# Mutating a helical minibinder against a putative DNA-binding domain-containing protein from Niveibacterium

Target sequence: MNSVDAFAAGLRDISHPAPADLRCWHGGSTARRFAVYRNNRAASLIAGLEDAFPVTRELVGQDCFRALASGFIEAHPPRSPALFEYGDALPDFIGDIDALKPYPYLSDVARLERLRVVAWHAADAQALKPADFAACLADVETLPVLKFRMLPSFALLESDWAVYAIWASHQGDDPMTGVQVDRPETVAVVRPYDDIHLHLFDAGTAALIGALAAGETLGASIALASTTDPEFELGTALTRLIACQCVAAITS

Starting binder sequence: ALEFLKKLLKQLERIYADPNVDPQEREIIEELIEVVKERIEVLEAEEGDDDDDDDRRRRRRRRRR

Modelled complex:
Amino acid sequence: MNSVDAFAAGLRDISHPAPADLRCWHGGSTARRFAVYRNNRAASLIAGLEDAFPVTRELVGQDCFRALASGFIEAHPPRSPALFEYGDALPDFIGDIDALKPYPYLSDVARLERLRVVAWHAADAQALKPADFAACLADVETLPVLKFRMLPSFALLESDWAVYAIWASHQGDDPMTGVQVDRPETVAVVRPYDDIHLHLFDAGTAALIGALAAGETLGASIALASTTDPEFELGTALTRLIACQCVAAITS
Amino acid sequence: ALEFLKKLLKQLERIYADPNVDPQEREIIEELIEVVKERIEVLEAEEGDDDDDDDRRRRRRRRRR
């Protein structure tokens, strides 16, 4: 009752566009909303979701996020003591909320944030050094049948929305300033050492990397990239791929 | 094989010459250019030392004995 009601009330009070302007809270009883969060079990789960999805929380506002998280917990009770796995379904849950459909980038921003948590907990692995990478490519006879193994932390998100630009704008003091949300992006998430890195790719490079990550040979992946993007150049794409430190091994 | 490597080298050299390229990517491109150039040199030397020509000369000498 309480979380759904608070969420609906906030959406009815819509003012200026963009999730940064989305206000779930206008007047009303502060004591009632804090009473909704008194359950120690629910409070711990909500706090975990707030820590895992900070940009999503900023976009919808604290009270709206807590209402959304309360509804999610009821629909998806935790089944594992590993709480970092718990948020997997939250992006799709957001995407299924009719009231949030005018803000279609929210689901994908949550998805990007989920991928960052997954990358943080992924197994450690070292990226192939540029010299070793280049040596594999110089063996031209094997090149079309090469397969690439990505780091365990690697994930690729293809979005119709500017999810990286949105996420990045919230790392500073002026969120959403200058962001055009309707710019499609393909974003790689990877953790080669201590830090998680996000990388944007053009259409051809994204097609190449996506096919390689799915287990396709380099030859097939180049063909797909060339068909997808008439401006595709392998030299450019390989340079980006090596720089992103997302490839653990190359096999034939 | 040689044509593929020469095409790749031209692409890499063009990217390297772009003053706006990221410094980390410039270092990677240098590494790639060195390896590709070395492979091209090996393949060009092998074309100059065609083993089929040597086999043909050896077969001709044997027949003329």
């Amino acid at each position: 009752m309480n979380s759904v009601d608070a969420f609906a009330a906030g959406l009815r009070d819509i003012s200026h566009p963009a999730p940064a302007d989305l206000r779930c809270w206008h007047g009303g009883s502060t004591a009632r909303r804090f009473a909704v969060y008194r359950n120690n079990r629910a409070a711990s789960l909500i706090a975990g979701l707030e820590d895992a999805f900070p940009v999503t929380r900023e976009l919808v506002g604290q009270d709206c996020f807590r209402a959304l998280a309360s509804g999610f917990i009821e629909a998806h009770p935790p089944r594992s003591p590993a709480l970092f796995e718990y948020g997997d379904a939250l992006p799709d849950f957001i995407g299924d909320i009719d009231a949030l459909k005018p803000y279609p980038y929210l689901s994908d921003v949550a998805r990007l944030e989920r991928l960052r948590v997954v990358a943080w907990h992924a197994a450690d692995a070292q990226a192939l050094k540029p010299a070793d990478f280049a040596a594999c490519l110089a063996d031209v006879e094997t090149l079309p049948v090469l397969k690439f193994r990505m780091l365990p932390s690697f994930a690729l998100l293809e979005s119709d929305w500017a999810v990286y630009a949105i996420w990045a704008s919230h790392q500073g003091d002026d969120p959403m300033t200058g962001v055009q949300v309707d710019r499609p992006e393909t974003v790689a998430v990877v953790r080669p050492y201590d830090d998680i890195h996000l990388h944007l790719f053009d259409a051809g490079t994204a097609a190449l990397i996506g096919a390689l990550a799915a287990g396709e040979t380099l030859g097939a992946s180049i063909a797909l990239a060339s068909t997808t993007d008439p401006e595709f150049e392998l030299g450019t794409a390989l340079t980006r791929l090596i720089a992103c430190q997302c490839v653990a091994a190359i096999t034939s | 094989a040689l044509e593929f490597l020469k095409k790749l080298l031209k692409q890499l050299e063009r990217i390297y010459a772009d003053p706006n390229v990221d410094p980390q990517e410039r270092e990677i491109i240098e590494e790639l250019i060195e390896v590709v150039k070395e492979r091209i040199e090996v393949l060009e030397a092998e074309e100059g030392d065609d083993d089929d020509d040597d086999d043909r000369r050896r077969r001709r000498r044997r027949r003329r004995r």

The site on this Niveibacterium protein was largely helical and nonpolar, spanning Pro130 to Leu143 and Glu233 to Gln245, with Ile222 nearby. The binder approached it with two helices. Residues numbered up to 65 are the binder's, and higher numbers are the target's. Every structure and effect on binding was computed from predicted complexes, not measured. Each variant was made from the running best and compared with it.

## Gln24→Lys + Arg39→Ala

This form of the binder was predicted to grip the target much less tightly. Gln24, in helix 2, had hydrogen-bonded to the backbone of Ala243, whereas lysine only grazed Gln245. Alanine kept little of Arg39's packing on Ala138, and Phe4 lost Val140 and Leu143. Either mutation could have been responsible.

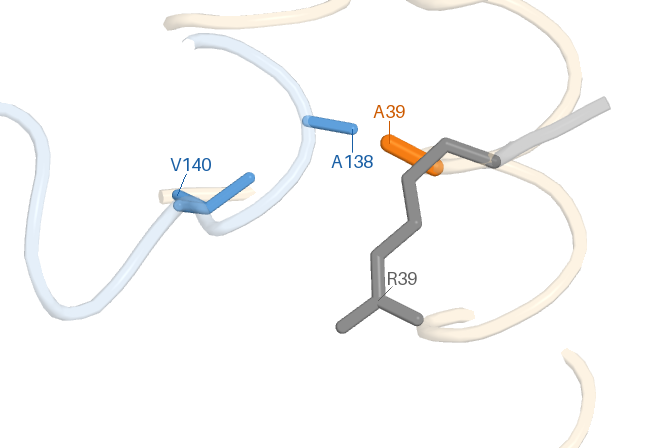
Arg39→Ala beside Ala138 and Val140, with the old side chain gray, the new one orange and target residues blue. These views use one predicted model apiece and draw its polar contacts as dashes; only those that persist from model to model count as bonds in the text.

## Phe4→Trp + Gln11→Leu + Ile15→Arg + Arg39→Asn

These mutations seemed to hurt predicted binding badly, leaving no reliable pose. Tryptophan may have been too large for Phe4's place against Val140, Leu143 and Leu234. Leucine also lacked the amide with which Gln11 could bond to the Gly235 backbone, and Arg15 brought charge where isoleucine had packed on Thr236.

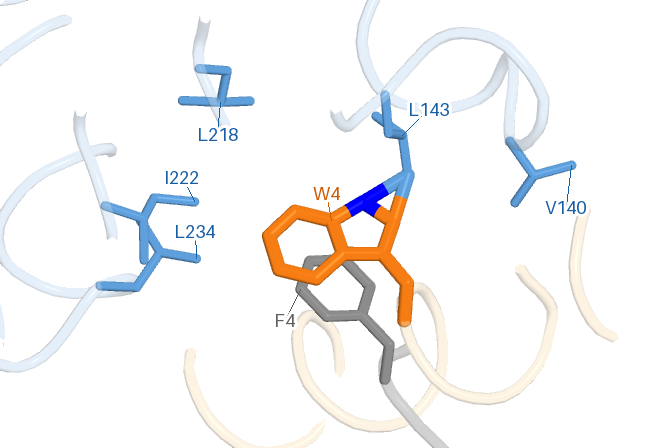
Phe4→Trp among Val140, Leu143, Ile222 and Leu234.

## Ala1→Arg + Arg14→Leu + Leu32→Phe + Val35→Ala

This set yielded a far looser binder in the prediction. Leu14 gave up the salt bridge to Glu233, while Arg1 stayed on Val140. Phe32 added Pro130 and Phe133 to leucine's partners, Ala134 and Ile242, but the pose shifted and position 35 moved from Ala134 to Ala131. A bigger side chain touching more of the target did not guarantee a better fit.

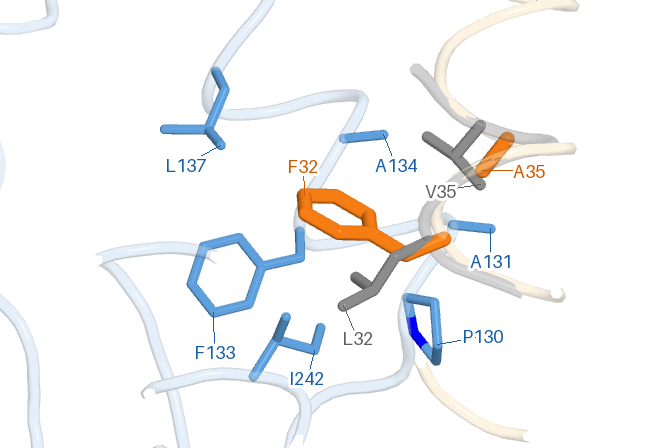
Leu32→Phe + Val35→Ala near Pro130, Phe133, Ala134 and Ile242, with the old binder laid onto the new pose.

## Glu31→Ile

In the Glu31→Ile variant, predicted recognition of the target was better. Glutamate in helix 2 had rested on Pro130, and isoleucine covered Ala131 as well. Neither target side chain can pair with a charge, so a hydrocarbon probably suited them better. This variant became the running best.

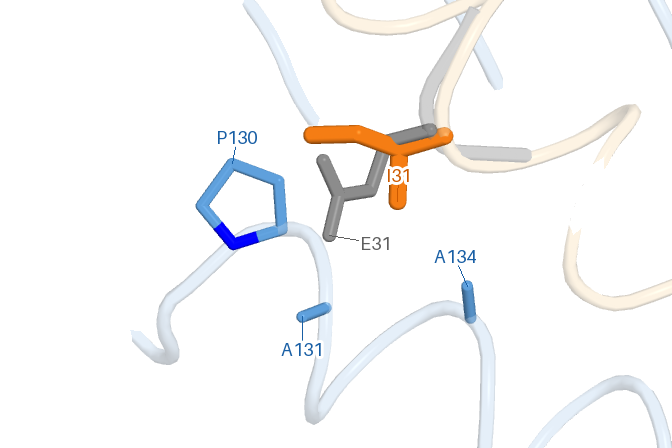
Glu31→Ile beside Pro130, Ala131 and Ala134.

## Leu12→Lys + Glu25→Ile + Ile28→Val + Arg39→Leu

The modelled grip of this form was far weaker, and its placement was uncertain. Ile25 could not keep the salt bridge to Arg240, and Lys12 put a charge where leucine had lain on Gly235. Valine shortened the side chain that had spanned Pro130, Thr239, Ile242 and Ala243. Any of these could have contributed.

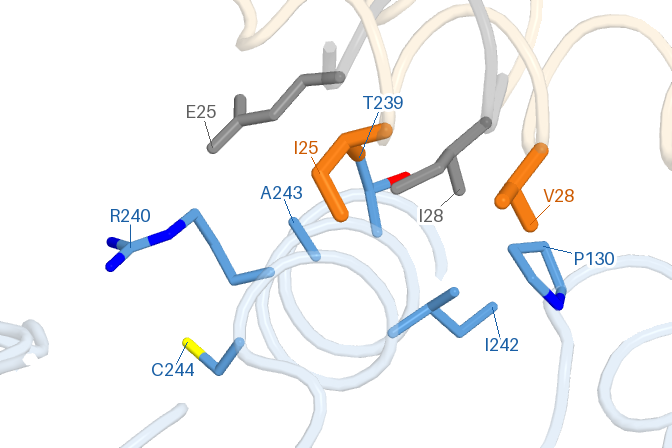
Ile28→Val + Glu25→Ile near Thr239, Arg240, Ile242 and Ala243, with the variant laid onto the earlier pose.

## Ala1→Gly + Gln24→Lys + Glu25→Gln + Val35→Lys

This combination appeared very harmful to computed binding, and no dependable pose emerged. Glutamine kept Glu25's size but removed the charge facing Arg240. Lysines replaced the Gln24 that had bonded to Ala243 and the Val35 that had packed on Ala134, so lost charge pairing was only one possible cause.

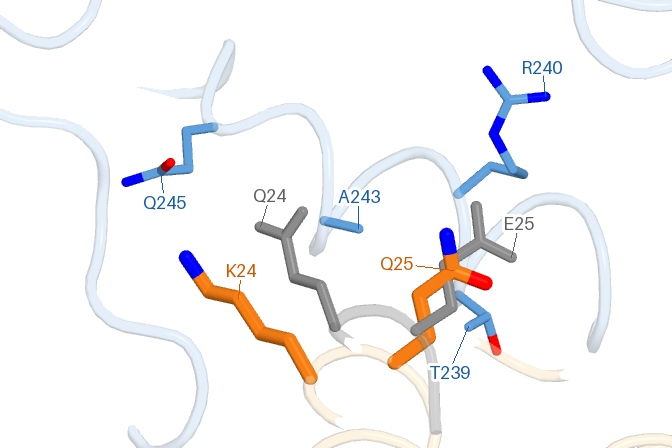
Glu25→Gln + Gln24→Lys near Thr239, Arg240, Ala243 and Gln245.

## Leu5→Tyr + Gln11→Glu

Leu5→Tyr + Gln11→Glu, both in helix 1, yielded a binder predicted to be tighter. Tyrosine kept leucine's packing on Val140 and added a hydrogen bond to the Leu137 backbone. Glu11 bonded to the backbone of Leu234 as well as Gly235, and Leu8 gained packing on Leu234 and Leu238. These gains apparently outweighed placing Glu11 near the like-charged Glu233. The pair was carried forward, their separate contributions unknown.

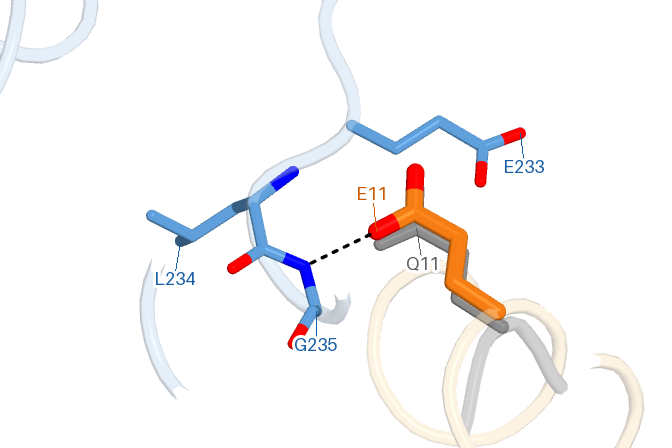
Gln11→Glu beside Glu233, Leu234 and Gly235.

## Arg61→Pro

With Arg61→Pro, modelled recognition was intact. Proline disrupts helices, but this position lay near the far end of helix 2, where neither residue made lasting contact with the target. The running best was retained.

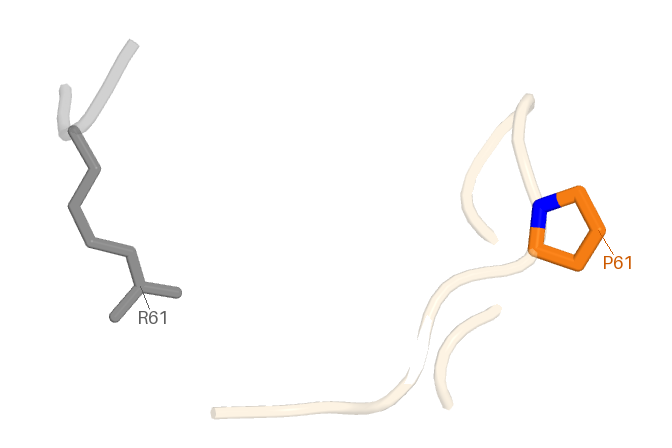
Arg61→Pro, with the old binder laid onto the new pose and no target residue close enough to draw.

## Arg59→Phe + Arg62→Tyr

The Arg59→Phe + Arg62→Tyr form was expected to grip about as tightly. Like the arginines, the aromatic rings found no steady partner on the target. Ile15 lost contact with Gly235 at no evident cost, and the mutations were not kept.

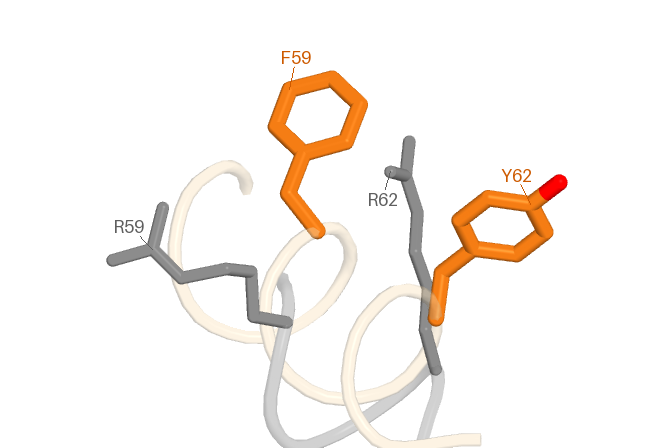
Arg59→Phe + Arg62→Tyr, with the old binder laid onto the new pose and no target residue within drawing range.

## Leu8→Tyr + Glu25→Ser

Leu8→Tyr + Glu25→Ser seemed to damage predicted binding severely, giving no trustworthy pose. Tyrosine may have crowded Leu8's place on Leu234 and Leu238, while short, neutral serine could not form a salt bridge with Arg240.

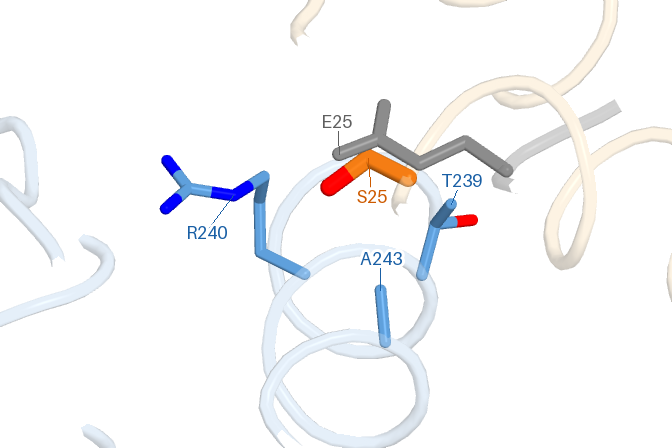
Glu25→Ser near Thr239, Arg240 and Ala243, with the variant laid onto the earlier pose.

## Val35→Ala

Applied alone, Val35→Ala yielded a looser binder in the calculation. Valine had packed on Ala134, which alanine hardly reached. Tyr5 and Arg39 picked up Ala138 and Val140, respectively, but Leu8 lost Leu238. In this background, valine's extra bulk probably helped seat the helices.

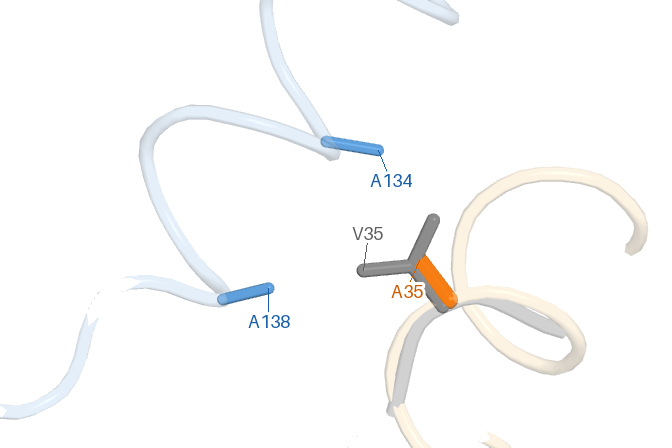
Val35→Ala beside Ala134 and Ala138.

## Ala1→Leu + Phe4→Val + Tyr5→Leu + Glu11→His

Predicted recognition was far poorer in this variant, which could not be placed with confidence. Valine removed the ring that had lain on Leu143 and Leu234, and Leu5 lacked the hydroxyl for bonding to Leu137. Histidine may also have fitted the Leu234 and Gly235 backbone less well than glutamate.

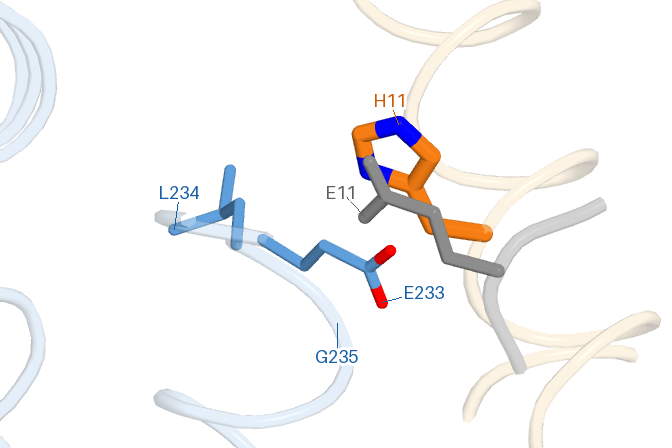
Glu11→His beside Glu233, Leu234 and Gly235.

## Leu8→Phe + Glu25→Lys + Ile28→Arg + Ile29→Glu

This form was computed to hold the target much less tightly, with no convincing pose. Lys25 reversed the charge facing Arg240, and Phe8 added bulk at Leu234 and Leu238. Charged residues replaced both isoleucines that had packed on Thr239. Repulsion, crowding and buried charge were all plausible causes.

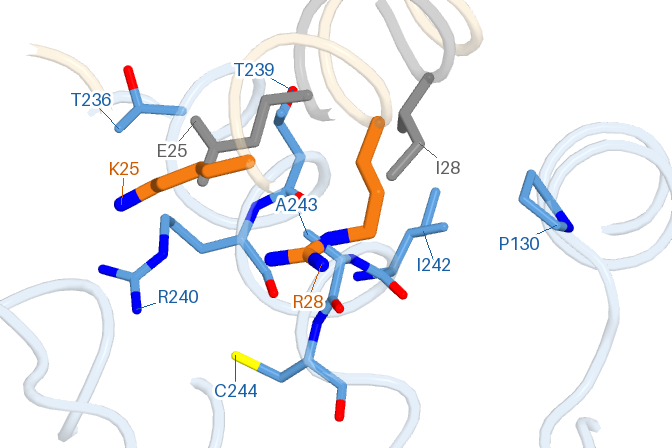
Ile28→Arg + Glu25→Lys near Thr239, Arg240 and Ile242, with the variant laid onto the earlier pose.

## Phe4→Val + Leu8→Asn + Arg14→Lys + Ile29→Gln

These mutations looked very costly to modelled binding, and the pose was again unresolved. Lys14 preserved the charge facing Glu233. However, Val4 and Asn8 withdrew nonpolar surface from around Leu234, and Gln29 did likewise at Thr239, probably eroding the packing of both helices.

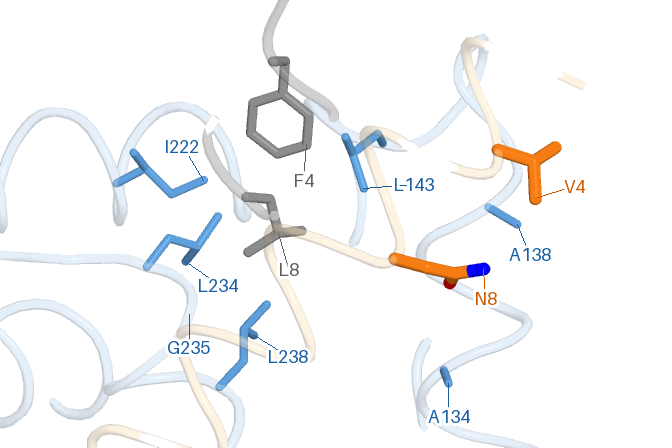
Leu8→Asn + Phe4→Val near Leu143, Leu234 and Leu238, with the variant laid onto the earlier pose.

## Ile15→Leu + Arg39→Thr + Arg59→Phe + Arg65→Gln

Together these yielded a tighter predicted binder. Leu15 kept isoleucine's contacts with Gly235 and Thr236. Thr39 only brushed Ala138 and Val140, giving up arginine's packing and hydrogen bond at Ala138, while positions 59 and 65 stayed clear of the target. Elsewhere, Phe4 reached Ile222 and Leu43 reached Val140. That packing may explain the gain, though no single mutation could be credited. All four entered the running best.

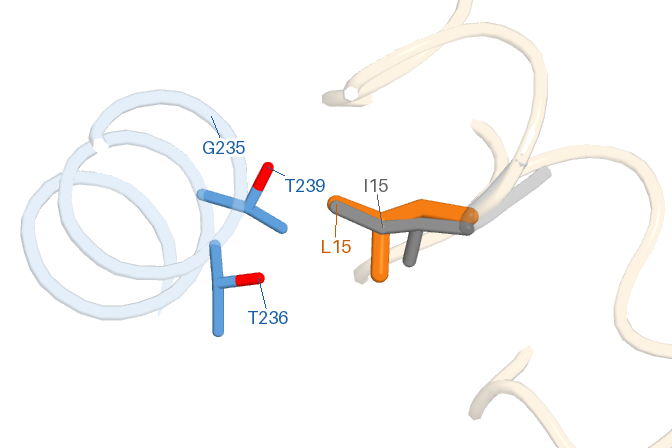
Ile15→Leu beside Gly235, Thr236 and Thr239.

## Leu8→Ile + Glu11→Lys + Leu15→Met + Ile31→Val

Here, computed recognition was much poorer, and the binder sat differently. Positions 8, 11 and 15 left the Glu233 to Leu238 stretch for Ala135 to Val140, while position 31 moved from Pro130 and Ala131 to Gly235 and Leu238. Lysine might have been expected to pair with Glu233, but instead bonded to the Ala138 backbone. Losing glutamate's backbone hydrogen bonds may have helped unseat helix 1.

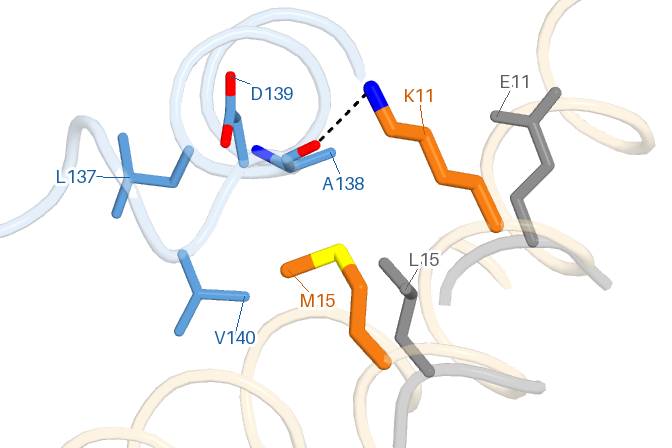
Leu15→Met + Glu11→Lys near Ala138, Asp139 and Val140, with the old binder laid onto the new pose.

## Ile29→Ala + Val35→Ala + Glu41→Ala + Asp51→Gly

This form was predicted to grip about as tightly and was not adopted. Ala29 kept little contact with Thr239, and Ala35 held Ala134 but lost Ala138. Positions 41 and 51 lay off the interface. Leu15 moved onto Thr239 and Leu32 reached Leu238, perhaps compensating for the smaller side chains.

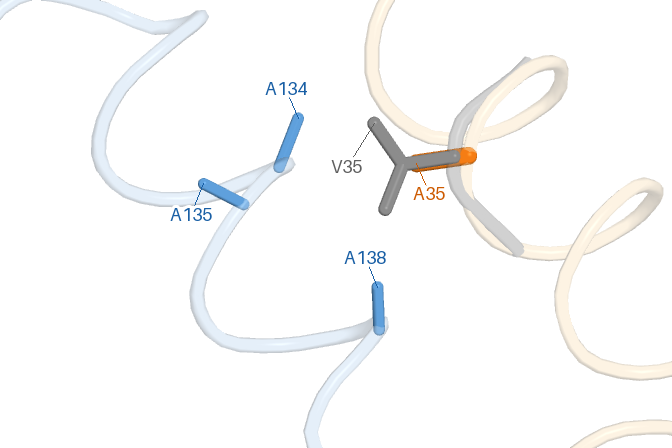
Val35→Ala beside Ala134, Ala135 and Ala138.

## Ile31→Thr + Val35→Ala

Ile31→Thr + Val35→Ala seemed neutral for predicted binding, leaving the running best unchanged. Threonine kept Pro130 but lost Ala131, and alanine again kept Ala134 but lost Ala138. Leu32 traded Ala134 for Leu238. Unlike in the single mutant, Ala35 still packed on Ala134, suggesting that its cost depended on the surrounding sequence.

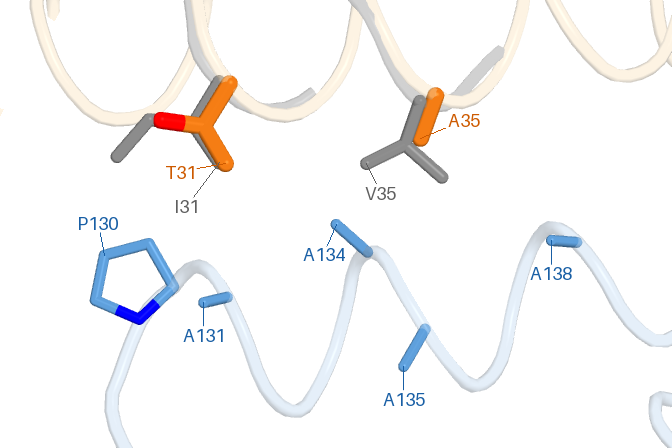
Ile31→Thr + Val35→Ala near Pro130, Ala131, Ala134 and Ala138.

## What this target wants from a binder

The best design carried Leu5→Tyr + Gln11→Glu + Ile15→Leu + Glu31→Ile + Arg39→Thr + Arg59→Phe + Arg65→Gln. Its interface was confidently modelled, and its predicted binding was far better than the starting binder's.

Final sequence: ALEFYKKLLKELERLYADPNVDPQEREIIEILIEVVKETIEVLEAEEGDDDDDDDRRRFRRRRRQ

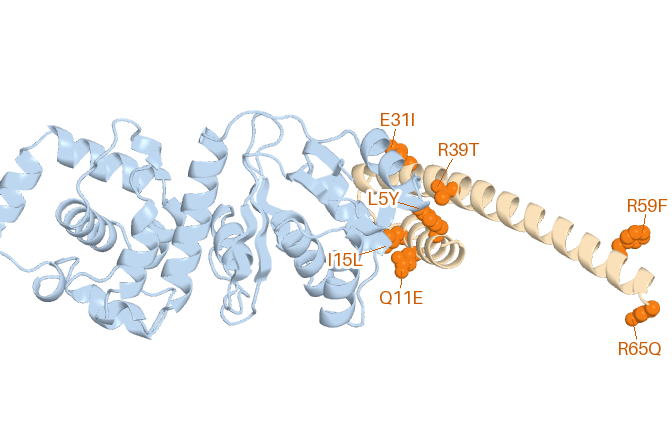
The final complex, with the target pale blue, the binder pale orange and side chains that differ from the start as orange spheres.

On helix 1, the predictions favored nonpolar packing: Phe4 against Leu143, Ile222 and Leu234, Leu8 against Leu234 and Leu238, and leucines 12 and 15 over Gly235. They also favored side chains able to bond to target backbone, with Tyr5 at Leu137 and Glu11 at Leu234 and Gly235.

On helix 2, they favored aliphatic residues at 28, 31 and 32, covering Pro130, Ala131, Ala134 and Ile242. Ile31 was the only isolated gain, although threonine there, and alanine at 29 or 35, were tolerated in some combinations. The salt bridges from Arg14 to Glu233 and Glu25 to Arg240 appeared worth keeping, while the arginine-rich tail made no steady contact.

The predictions argued against replacing Phe4, Leu8, Glu25 or Ile28, and against putting charge on the nonpolar face. Every such variant fared far worse, but each carried several mutations, so these cautions remain inferences.